# Covering a strand and its greasy neighbors on an Hsp70 family protein

The surface at stake is mostly β-strand. The binder lays its last strand alongside one of the target's strands, backbone to backbone, and presses greasy side chains onto the aromatic and aliphatic residues next to it. Charged target residues ring that patch, and a polar loop closes one end. The target is an Hsp70 family protein from Eubacteriales, and the sequence may be only one domain of it. The binder is an 80-residue minibinder.

Nothing here was measured in a lab: the structures are models, and every effect was called from a structure prediction model's own score for the interface.

Target sequence: MKTENDHLEGNHFCPIIERNTVIPASRTQHFFTVYDHQTQVEIHILQGESRFASNNVSLGTLKLTVPDNEAGKEQIDITYTYDINALLEVEAKIVSTGETVTRLIKNQENSMTEEEMKARMRELSYLKIPPREQEKNKVLLLRGERLYEETTGELREQLEMVTQQFERILDRQDPLKIEEARKDYEEALDWIEEEMWI

Starting binder: QDKILVEFYLGGRERVYELSKDEQKIKDALDEFLDEDDDDDDFILIFIYEYDDDGDLVPIAQAIFFKIDDDYIYIVITPS

This is the structural model for those sequences.
Amino acid sequence: MKTENDHLEGNHFCPIIERNTVIPASRTQHFFTVYDHQTQVEIHILQGESRFASNNVSLGTLKLTVPDNEAGKEQIDITYTYDINALLEVEAKIVSTGETVTRLIKNQENSMTEEEMKARMRELSYLKIPPREQEKNKVLLLRGERLYEETTGELREQLEMVTQQFERILDRQDPLKIEEARKDYEEALDWIEEEMWI
Amino acid sequence: QDKILVEFYLGGRERVYELSKDEQKIKDALDEFLDEDDDDDDFILIFIYEYDDDGDLVPIAQAIFFKIDDDYIYIVITPS
Repeated sequence: MKTENDHLEGNHFCPIIERNTVIPASRTQHFFTVYDHQTQVEIHILQGESRFASNNVSLGTLKLTVPDNEAGKEQIDITYTYDINALLEVEAKIVSTGETVTRLIKNQENSMTEEEMKARMRELSYLKIPPREQEKNKVLLLRGERLYEETTGELREQLEMVTQQFERILDRQDPLKIEEARKDYEEALDWIEEEMWI
Repeated sequence: QDKILVEFYLGGRERVYELSKDEQKIKDALDEFLDEDDDDDDFILIFIYEYDDDGDLVPIAQAIFFKIDDDYIYIVITPS
């Protein structure tokens, strides 16, 4: 009885589930208070297929106090940093006060001690720097800025276009796309600079 | 009244669903959203609203959903 090989391949494309993420990675998302006089925020970290806390395994909870203000006036930044050792750090920061609370989470298969986990997160701290502020990217953006001041006409328009494209990719915080975009942007800057001298 | 409004964001894509207040309906909508096309991004922002007595939308939850290895992680932000 043969049931395995031909019907699955010829039948349909399963909607794609690809592993597109370069690990380790860190991302920051910006959130805001949603009620007038909201003074507290809870961050629940959950694992599983269920979408709600009642059906998920809780990995941890962070609680922060937010200054009393109108809805939308206080910003809460969530930074999450993870790597292939199934180690996750979640950081919540109240932007106006700088108050920060952090939670380290590991897979139960991970045998790392607390000290080893902290050391690993220190090694990964460079990922918490926003992509625009990371040294490799910042240097290229500054080079583009200098070339913009030195170019006119069609070259300036091309420079503006490639710079905007690079900035959009940086804002997505996708490490794989950023690495590729960095190489493409540098090549574009090299070409523009050569054209300037000709 | 018995409905919620759920927004999903993935990369530059945005989708809004009006659903019964039902956990399975939200999961079904998320699955549909994830199945629609190529997903170059690995995380989704989720915003959930209820209607108040005056019919205005009131935000009740915000979340980040992403995958690490074989595990799905939710970071849920609630006002308390």

In the starting model, binder strand 5 (residues 71–79) paired with target residues E42, H44, L46 and G48. I64, F66, I75 and I77 covered F31, I78, Y80, Y82 and V90. At the rim, binder D40 and D42 sat near K177 and R27. Each trial below is compared with the parent, meaning the best design so far.

## Strand 5 and the strands beside it

Trial 1 combined Q62W, I75T and T78N. Our model suggests that the trio severely hinders recognition of the target. In the parent, Q62 on strand 4 lay against F31, I75 sat among I78, Y80 and V90, and T78 shared a backbone H-bond with E42. The new complex had no pose settled enough to read contacts from. One plausible factor is I75T, which puts a smaller, more polar side chain among greasy neighbors, but three swaps were made at once. The parent stayed.

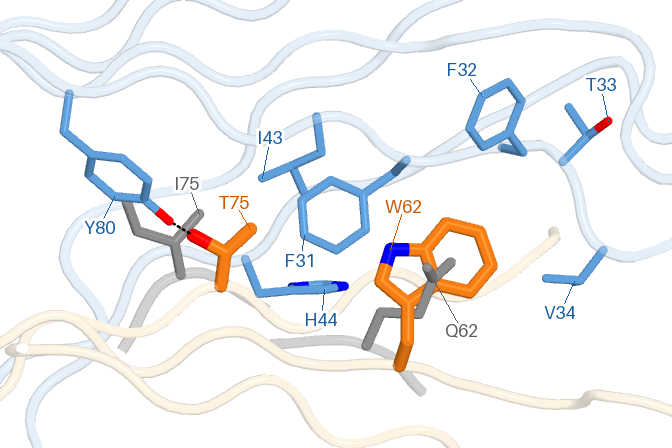
I75T and Q62W near target residues F31, F32, I43, H44 and Y80, with the old side chains gray, the new ones orange and the target blue. These views use one predicted model apiece and draw its polar contacts as dashes; a bond that most other predictions lack is treated as absent in the text.

Trial 2 was K27I, Y72V and Y74V on the binder: predicted binding down vs. the parent. Both valines on strand 5 kept their backbone H-bonds, V72 with G48 and V74 with L46, but residue 74 lost its contact with R51. On helix 1, I27 picked up F52, and I73 gained L88. The contacts don't explain the drop, and no single swap can be blamed. The parent stayed.

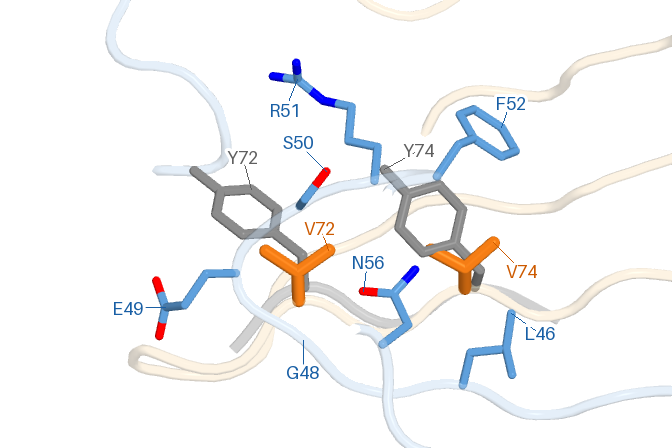
Y72V and Y74V near target residues L46, G48, E49, S50, R51, F52 and N56.

Trial 3 paired F43Y, in the loop before strand 3, with I77W on strand 5. Judged against the parent, the pair confers much diminished binding to the target, as predicted. F43 had rested on R27 and Q29, and I77 on F31 and I78. Again the model gave no trustworthy pose, so the new contacts can't be described. A tryptophan may simply be too large for the space I77 filled, though this trial can't separate the two swaps. The parent stayed.

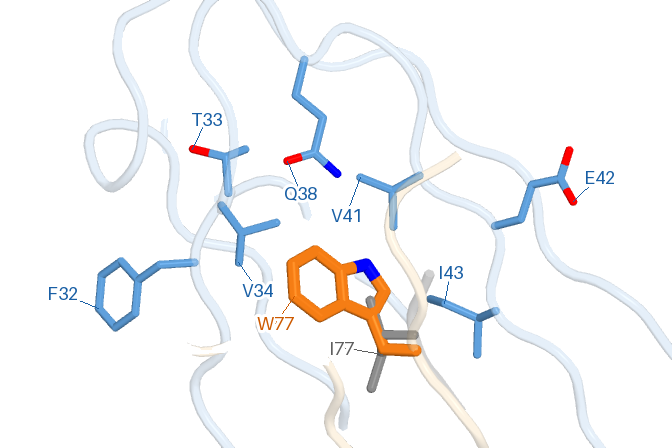
I77W near target residues F32, T33, V34, Q38, V41, E42 and I43.

## The end of strand 4 and the middle of strand 5

Trial 4 brought I68W and Y74F. My guess, going by the model, is that the pair strengthens binding. I68, at the end of strand 4, had touched only Y82. W68 kept Y82 and reached A86, L87, L88, I105, K106 and N107, probably because a large aromatic ring system covers more surface. F74 kept its backbone H-bond with L46 and traded contact with R51 for contact with L46. The pose also shifted, with F66 gaining L88 and D69 an H-bond to N107, so the credit is shared. Both swaps were carried forward, making this the new parent.

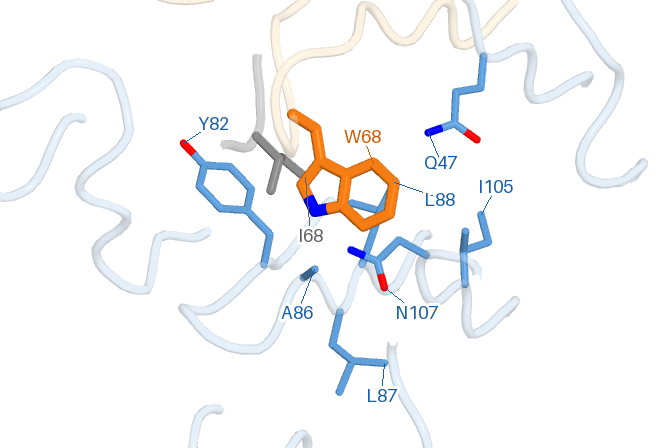
I68W near target residues Q47, Y82, A86, L87, L88, I105 and N107.

Trial 5 was V76F plus T78L, both on strand 5. When they are introduced into the parent, predicted binding to the target holds steady. The backbone H-bonds to H44 and E42 survived. F76 added contact with L46, while L78 gave up an H-bond to H44 and lay against that residue instead. I26 and F74 also found F52, and L30 found R51. Perhaps the added greasy contact only offset the lost polar one. The parent stayed.

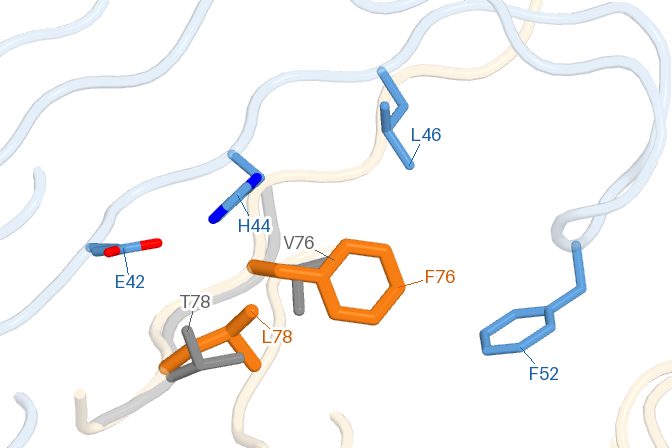
V76F and T78L near target residues E42, H44, L46 and F52.

Trial 6 tested F66G, W68N and D71Q. It is this triple variant whose binding is assessed here, and that binding is predicted to be weaker than that of the parent. G66 lost both Y80 and L88. N68 kept only A86, with an H-bond to its backbone, out of the wide set W68 had covered. Q71 still touched Q47 and G48 but lost its H-bond to Q47 and its contact with E49. E23 gained F52 and S54, which evidently didn't compensate. The likeliest reason is the loss of greasy bulk on strand 4, though D71Q came along too. The parent stayed.

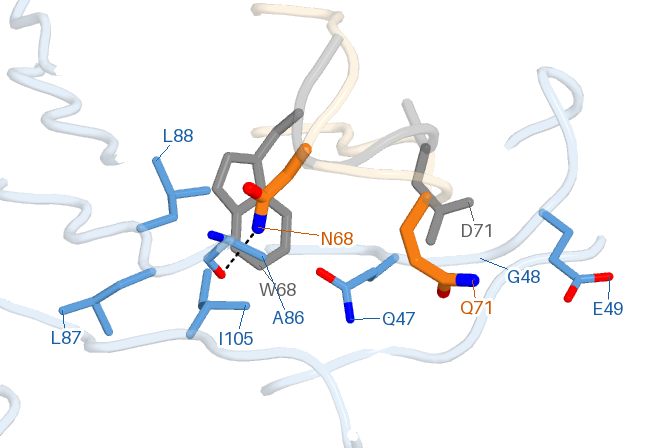
W68N and D71Q near target residues Q47, G48, E49, A86, L87, L88 and I105.

## The acidic loop, helix 1 and the strand ends

Trial 7 changed two loop residues, D38S and D39Y. Our model suggests that they do not affect recognition of the target. Neither aspartate had a steady contact. S38 just grazed I16, and Y39 made similarly marginal contact with P15, I16 and K177. Nearby, D42 moved out of its unfavorable closeness to D174 and made an H-bond to Y82, while D71 lost its H-bond to Q47. Contacts this light probably add little. The parent stayed.

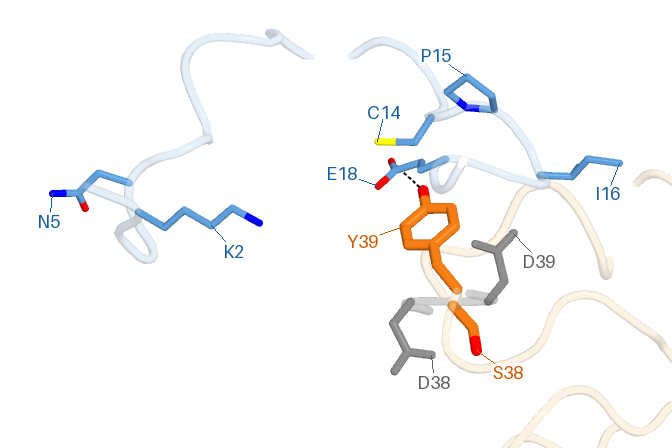
D39Y and D38S near target residues K2, N5, C14, P15, I16 and E18.

Trial 8 was D35Y and I77W on the binder: predicted binding down vs. the parent. Residue 35, on helix 1, had no steady contact before or after. W77 kept F31 and I43, lost I78 and gained V41. Beside it, T78 lost its backbone H-bond with E42, S80 lost its own with Q40, and P79 lost Q38. The bulk of the tryptophan may have disturbed the strand pairing, although D35Y can't be ruled out as a contributor. The parent stayed.

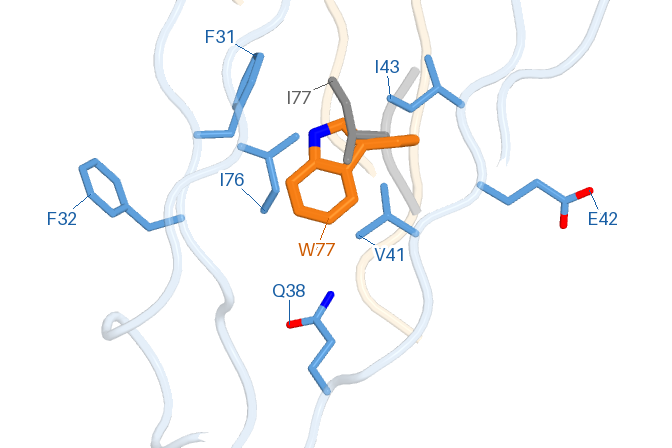
I77W near target residues F31, F32, Q38, V41, E42, I43 and I76.

Trial 9 joined W68Y, Y72D and S80N. Judged against the parent, the set confers no change in predicted binding to the target. Y68 gave up I105, K106 and N107 but kept Y82, A86, L87 and L88, and made H-bonds to the backbone of D83, A86 and L87. D72 kept its backbone pairing with G48 and swapped contact with R51 for an H-bond to the backbone of S50. N80 lost its H-bonds with Q40. Tyrosine is still aromatic and can also H-bond, which may be why the loss of reach was tolerated. The pose shifted as well, so the balance is hard to itemize. The parent stayed.

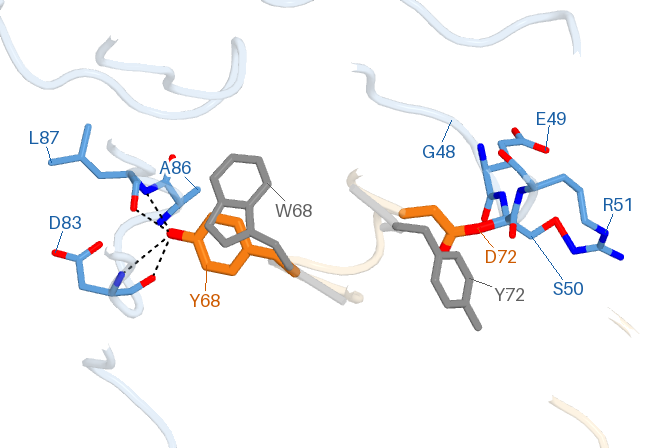
W68Y and Y72D near target residues G48, E49, S50, R51, D83, A86 and L87.

## The greasy center and the strand 5 positions around it

Trial 10 put F66D on strand 4 and I75T on strand 5. My guess from the model is that the pair weakens binding by a wide margin. F66 had covered Y80 and L88, and I75 had covered I78, Y80 and V90. No reliable pose came back, so the new contacts are unknown. A negative charge and a polar group in place of two greasy side chains would be expected to suit this patch badly. The parent stayed.

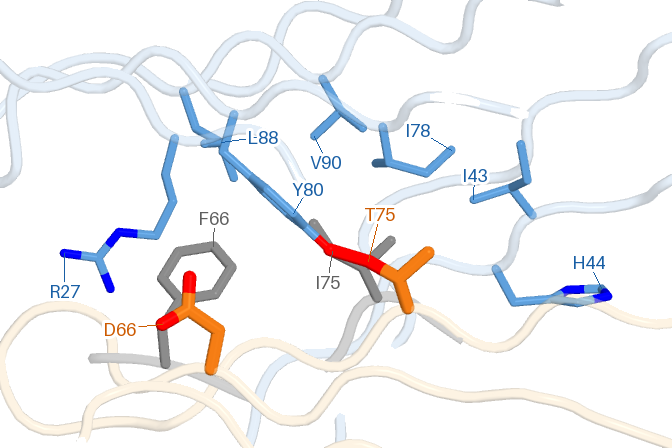
I75T and F66D near target residues R27, I43, H44, I78, Y80, L88 and V90.

Trial 11 was F74D with P79A, both on strand 5. When they are introduced into the parent, predicted binding to the target declines. D74 kept L46, through both backbone and side chain, and even gained an H-bond to N56. A79 held on to Y35 and Q38 but lost V34, and S80 lost its backbone H-bond with Q40. Those changes are modest and don't clearly account for the result, nor do they say which swap mattered. The parent stayed.

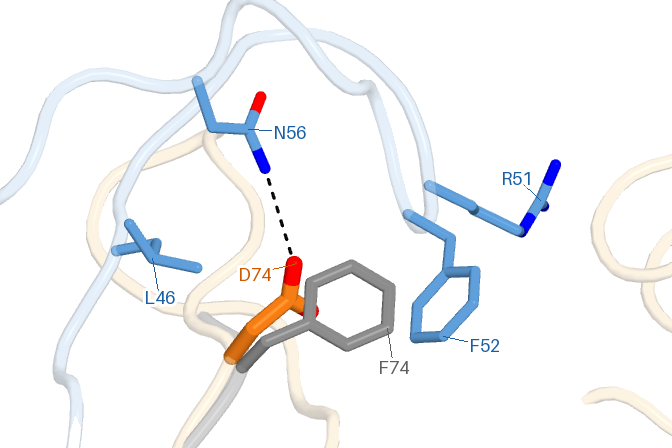
F74D near target residues L46, R51, F52 and N56.

Trial 12 combined D40L, D69L and I75S. It is this variant whose binding is assessed here, and that binding is predicted to be weaker than that of the parent. S75 made an H-bond to Y80 but lost I78 and V90. L69 lost D69's H-bond to N107 and settled on A86, while L40 only grazed R51. Around them, F66 let go of L88 and I64 of I78. Serine's small polar side chain probably fills this greasy spot poorly, though the two leucines changed things too. The parent stayed.

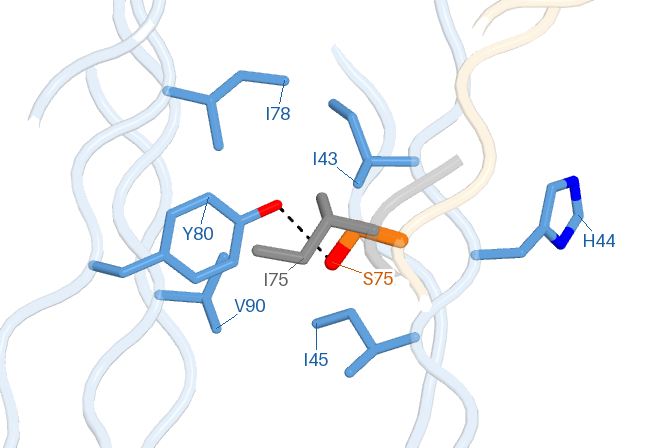
I75S near target residues I43, H44, I45, I78, Y80 and V90.

Trial 13 was D40N and F74M. Our model suggests that the pair does not affect recognition of the target. Residue 40 had no steady contact either way. M74 kept the backbone H-bond with L46 but lost the side-chain contact there. That contact may therefore matter less than the strand pairing. The parent stayed.

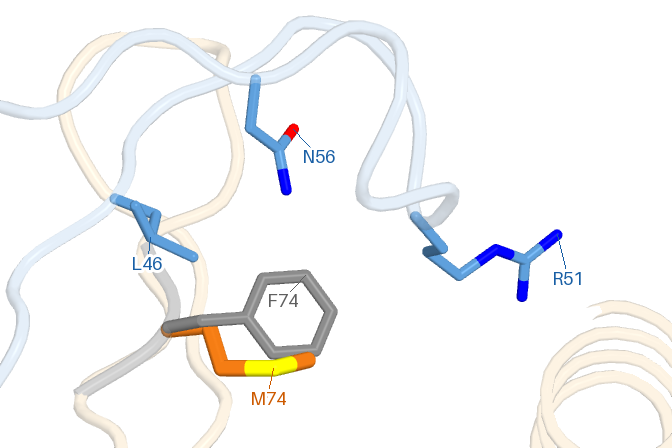
F74M near target residues L46, R51 and N56.

## Helix 1, the polar loop and the charged rim

Trial 14 was D31N, I44V and D71K on the binder: predicted binding up vs. the parent. On helix 1, D31 had a salt bridge with R51. N31 replaced it with H-bonds to R51's side chain and backbone, and added contact with F52. Residue 44 on strand 3 touched nothing before or after. On strand 5, D71 had sat against E49, a like charge, whereas K71 formed a salt bridge with it, at the price of an H-bond to Q47. That charge reversal is a reasonable partial explanation, but the three swaps weren't separated. All three were carried forward, giving a new parent.

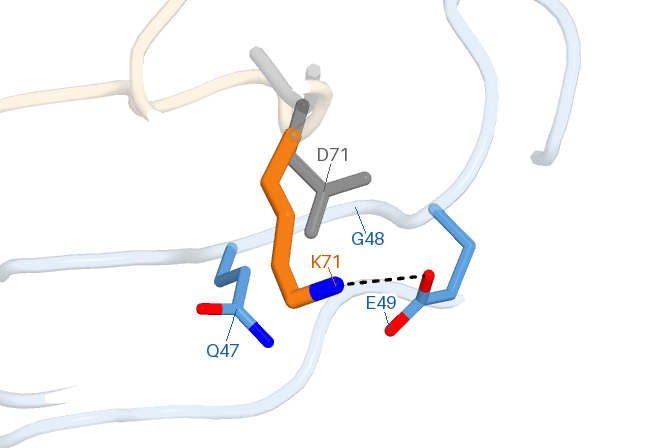
D71K near target residues Q47, G48 and E49.

Trial 15 brought K27E, K67E and T78I. Judged against the parent, they confer no change in predicted binding to the target. K27 had made H-bonds to N56 and to the backbone of A53 and S54; E27 lost them and lay against F52. Residue 67 had no steady contact in either form, and I78 kept its backbone H-bond with E42. D35 lost its salt bridge with R51, while D42 exchanged K177 for R27. Gains and losses may have roughly canceled. The parent stayed.

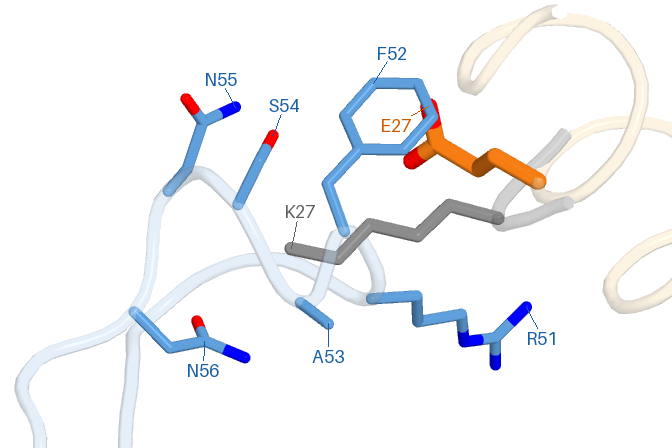
K27E near target residues R51, F52, A53, S54, N55 and N56.

Trial 16 joined Q24M, F43Y and F74W. My guess from the model is that the set leaves binding unchanged. M24 stayed against S54, as Q24 had. Y43 kept R27, lost Q29 and made an H-bond to the backbone of R172. W74 kept its backbone H-bond and regained side-chain contact with L46. The changes look like even trades. The parent stayed.

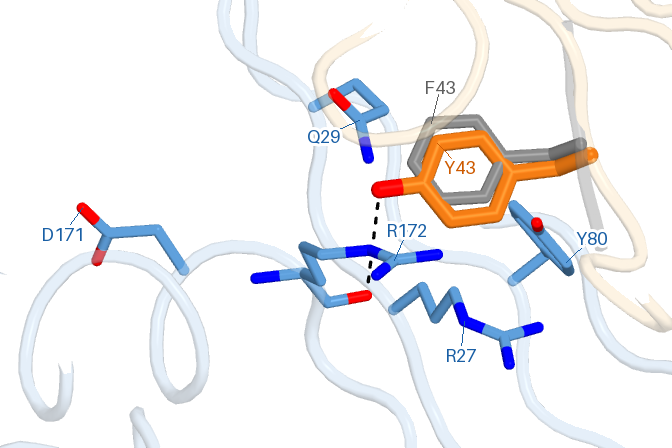
F43Y near target residues R27, Q29, Y80, D171 and R172.

Trial 17 was F43Y with S80Q. When they are introduced into the parent, predicted binding to the target holds steady. This time Y43 kept both R27 and Q29, touched R172 and made an H-bond to Q29. Q80 retained its backbone H-bond with Q40 but lost the side-chain one. Tyrosine's added hydroxyl brought a polar contact without a visible gain. The parent stayed.

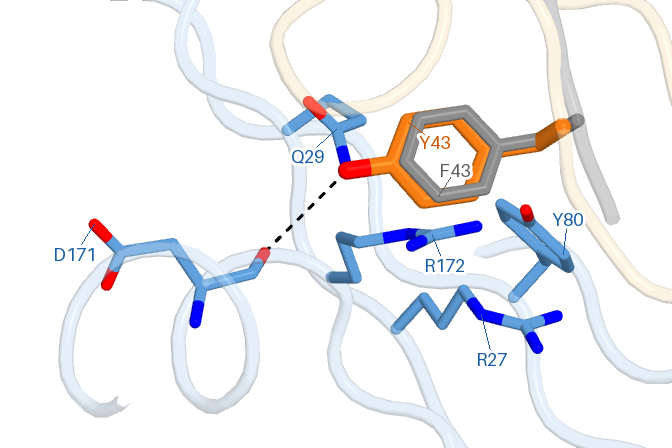
F43Y near target residues R27, Q29, Y80, D171 and R172.

The best design overall was therefore the one from trial 14, with D31N, I44V, I68W, D71K and Y74F relative to the start. It was predicted to bind far better than the starting design.

Final binder: QDKILVEFYLGGRERVYELSKDEQKIKDALNEFLDEDDDDDDFVLIFIYEYDDDGDLVPIAQAIFFKWDDKYIFIVITPS

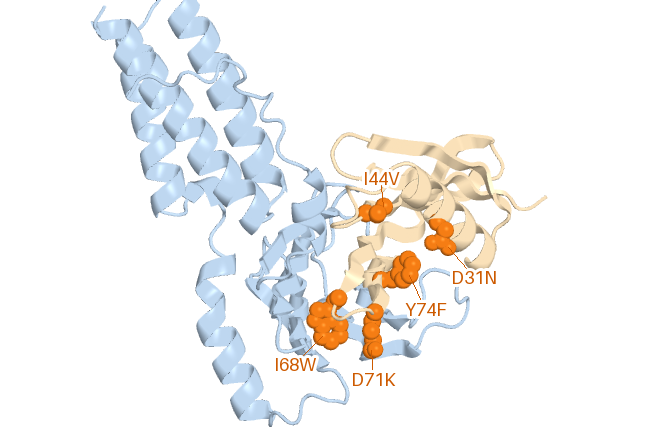
The whole final complex, with the target pale blue, the binder pale orange and the side chains that differ from the start shown as orange spheres.

## What this target wants from a binder

The predictions favor a greasy center. Position 75 faces I78, Y80 and V90 and looks best left as isoleucine: every variant with threonine or serine there fell, though always alongside other swaps. Position 66 seems to want phenylalanine against Y80 and L88, since the glycine and aspartate variants both dropped. Position 77 suits isoleucine, and both tryptophan variants lost ground.

At 68, a large aromatic that spreads over Y82 and A86–L88 is favored. Tryptophan came in with a gain, tyrosine held level, and asparagine was part of a decline.

Strand 5 should keep its backbone pairing with E42, H44, L46 and G48. Within that, position 74 accepted phenylalanine, methionine or tryptophan, while valine and aspartate appeared in weaker sets. Position 78 tolerated leucine and isoleucine.

At the rim, charge matching is the sensible bet: lysine at 71 facing E49, and asparagine at 31 facing R51, though neither was tested alone. Position 43 took phenylalanine or tyrosine equally well in the later trials. What to avoid is polar or charged residues in the greasy center, oversized ones at 77, and reliance on grazing contacts from the loop at 38–40.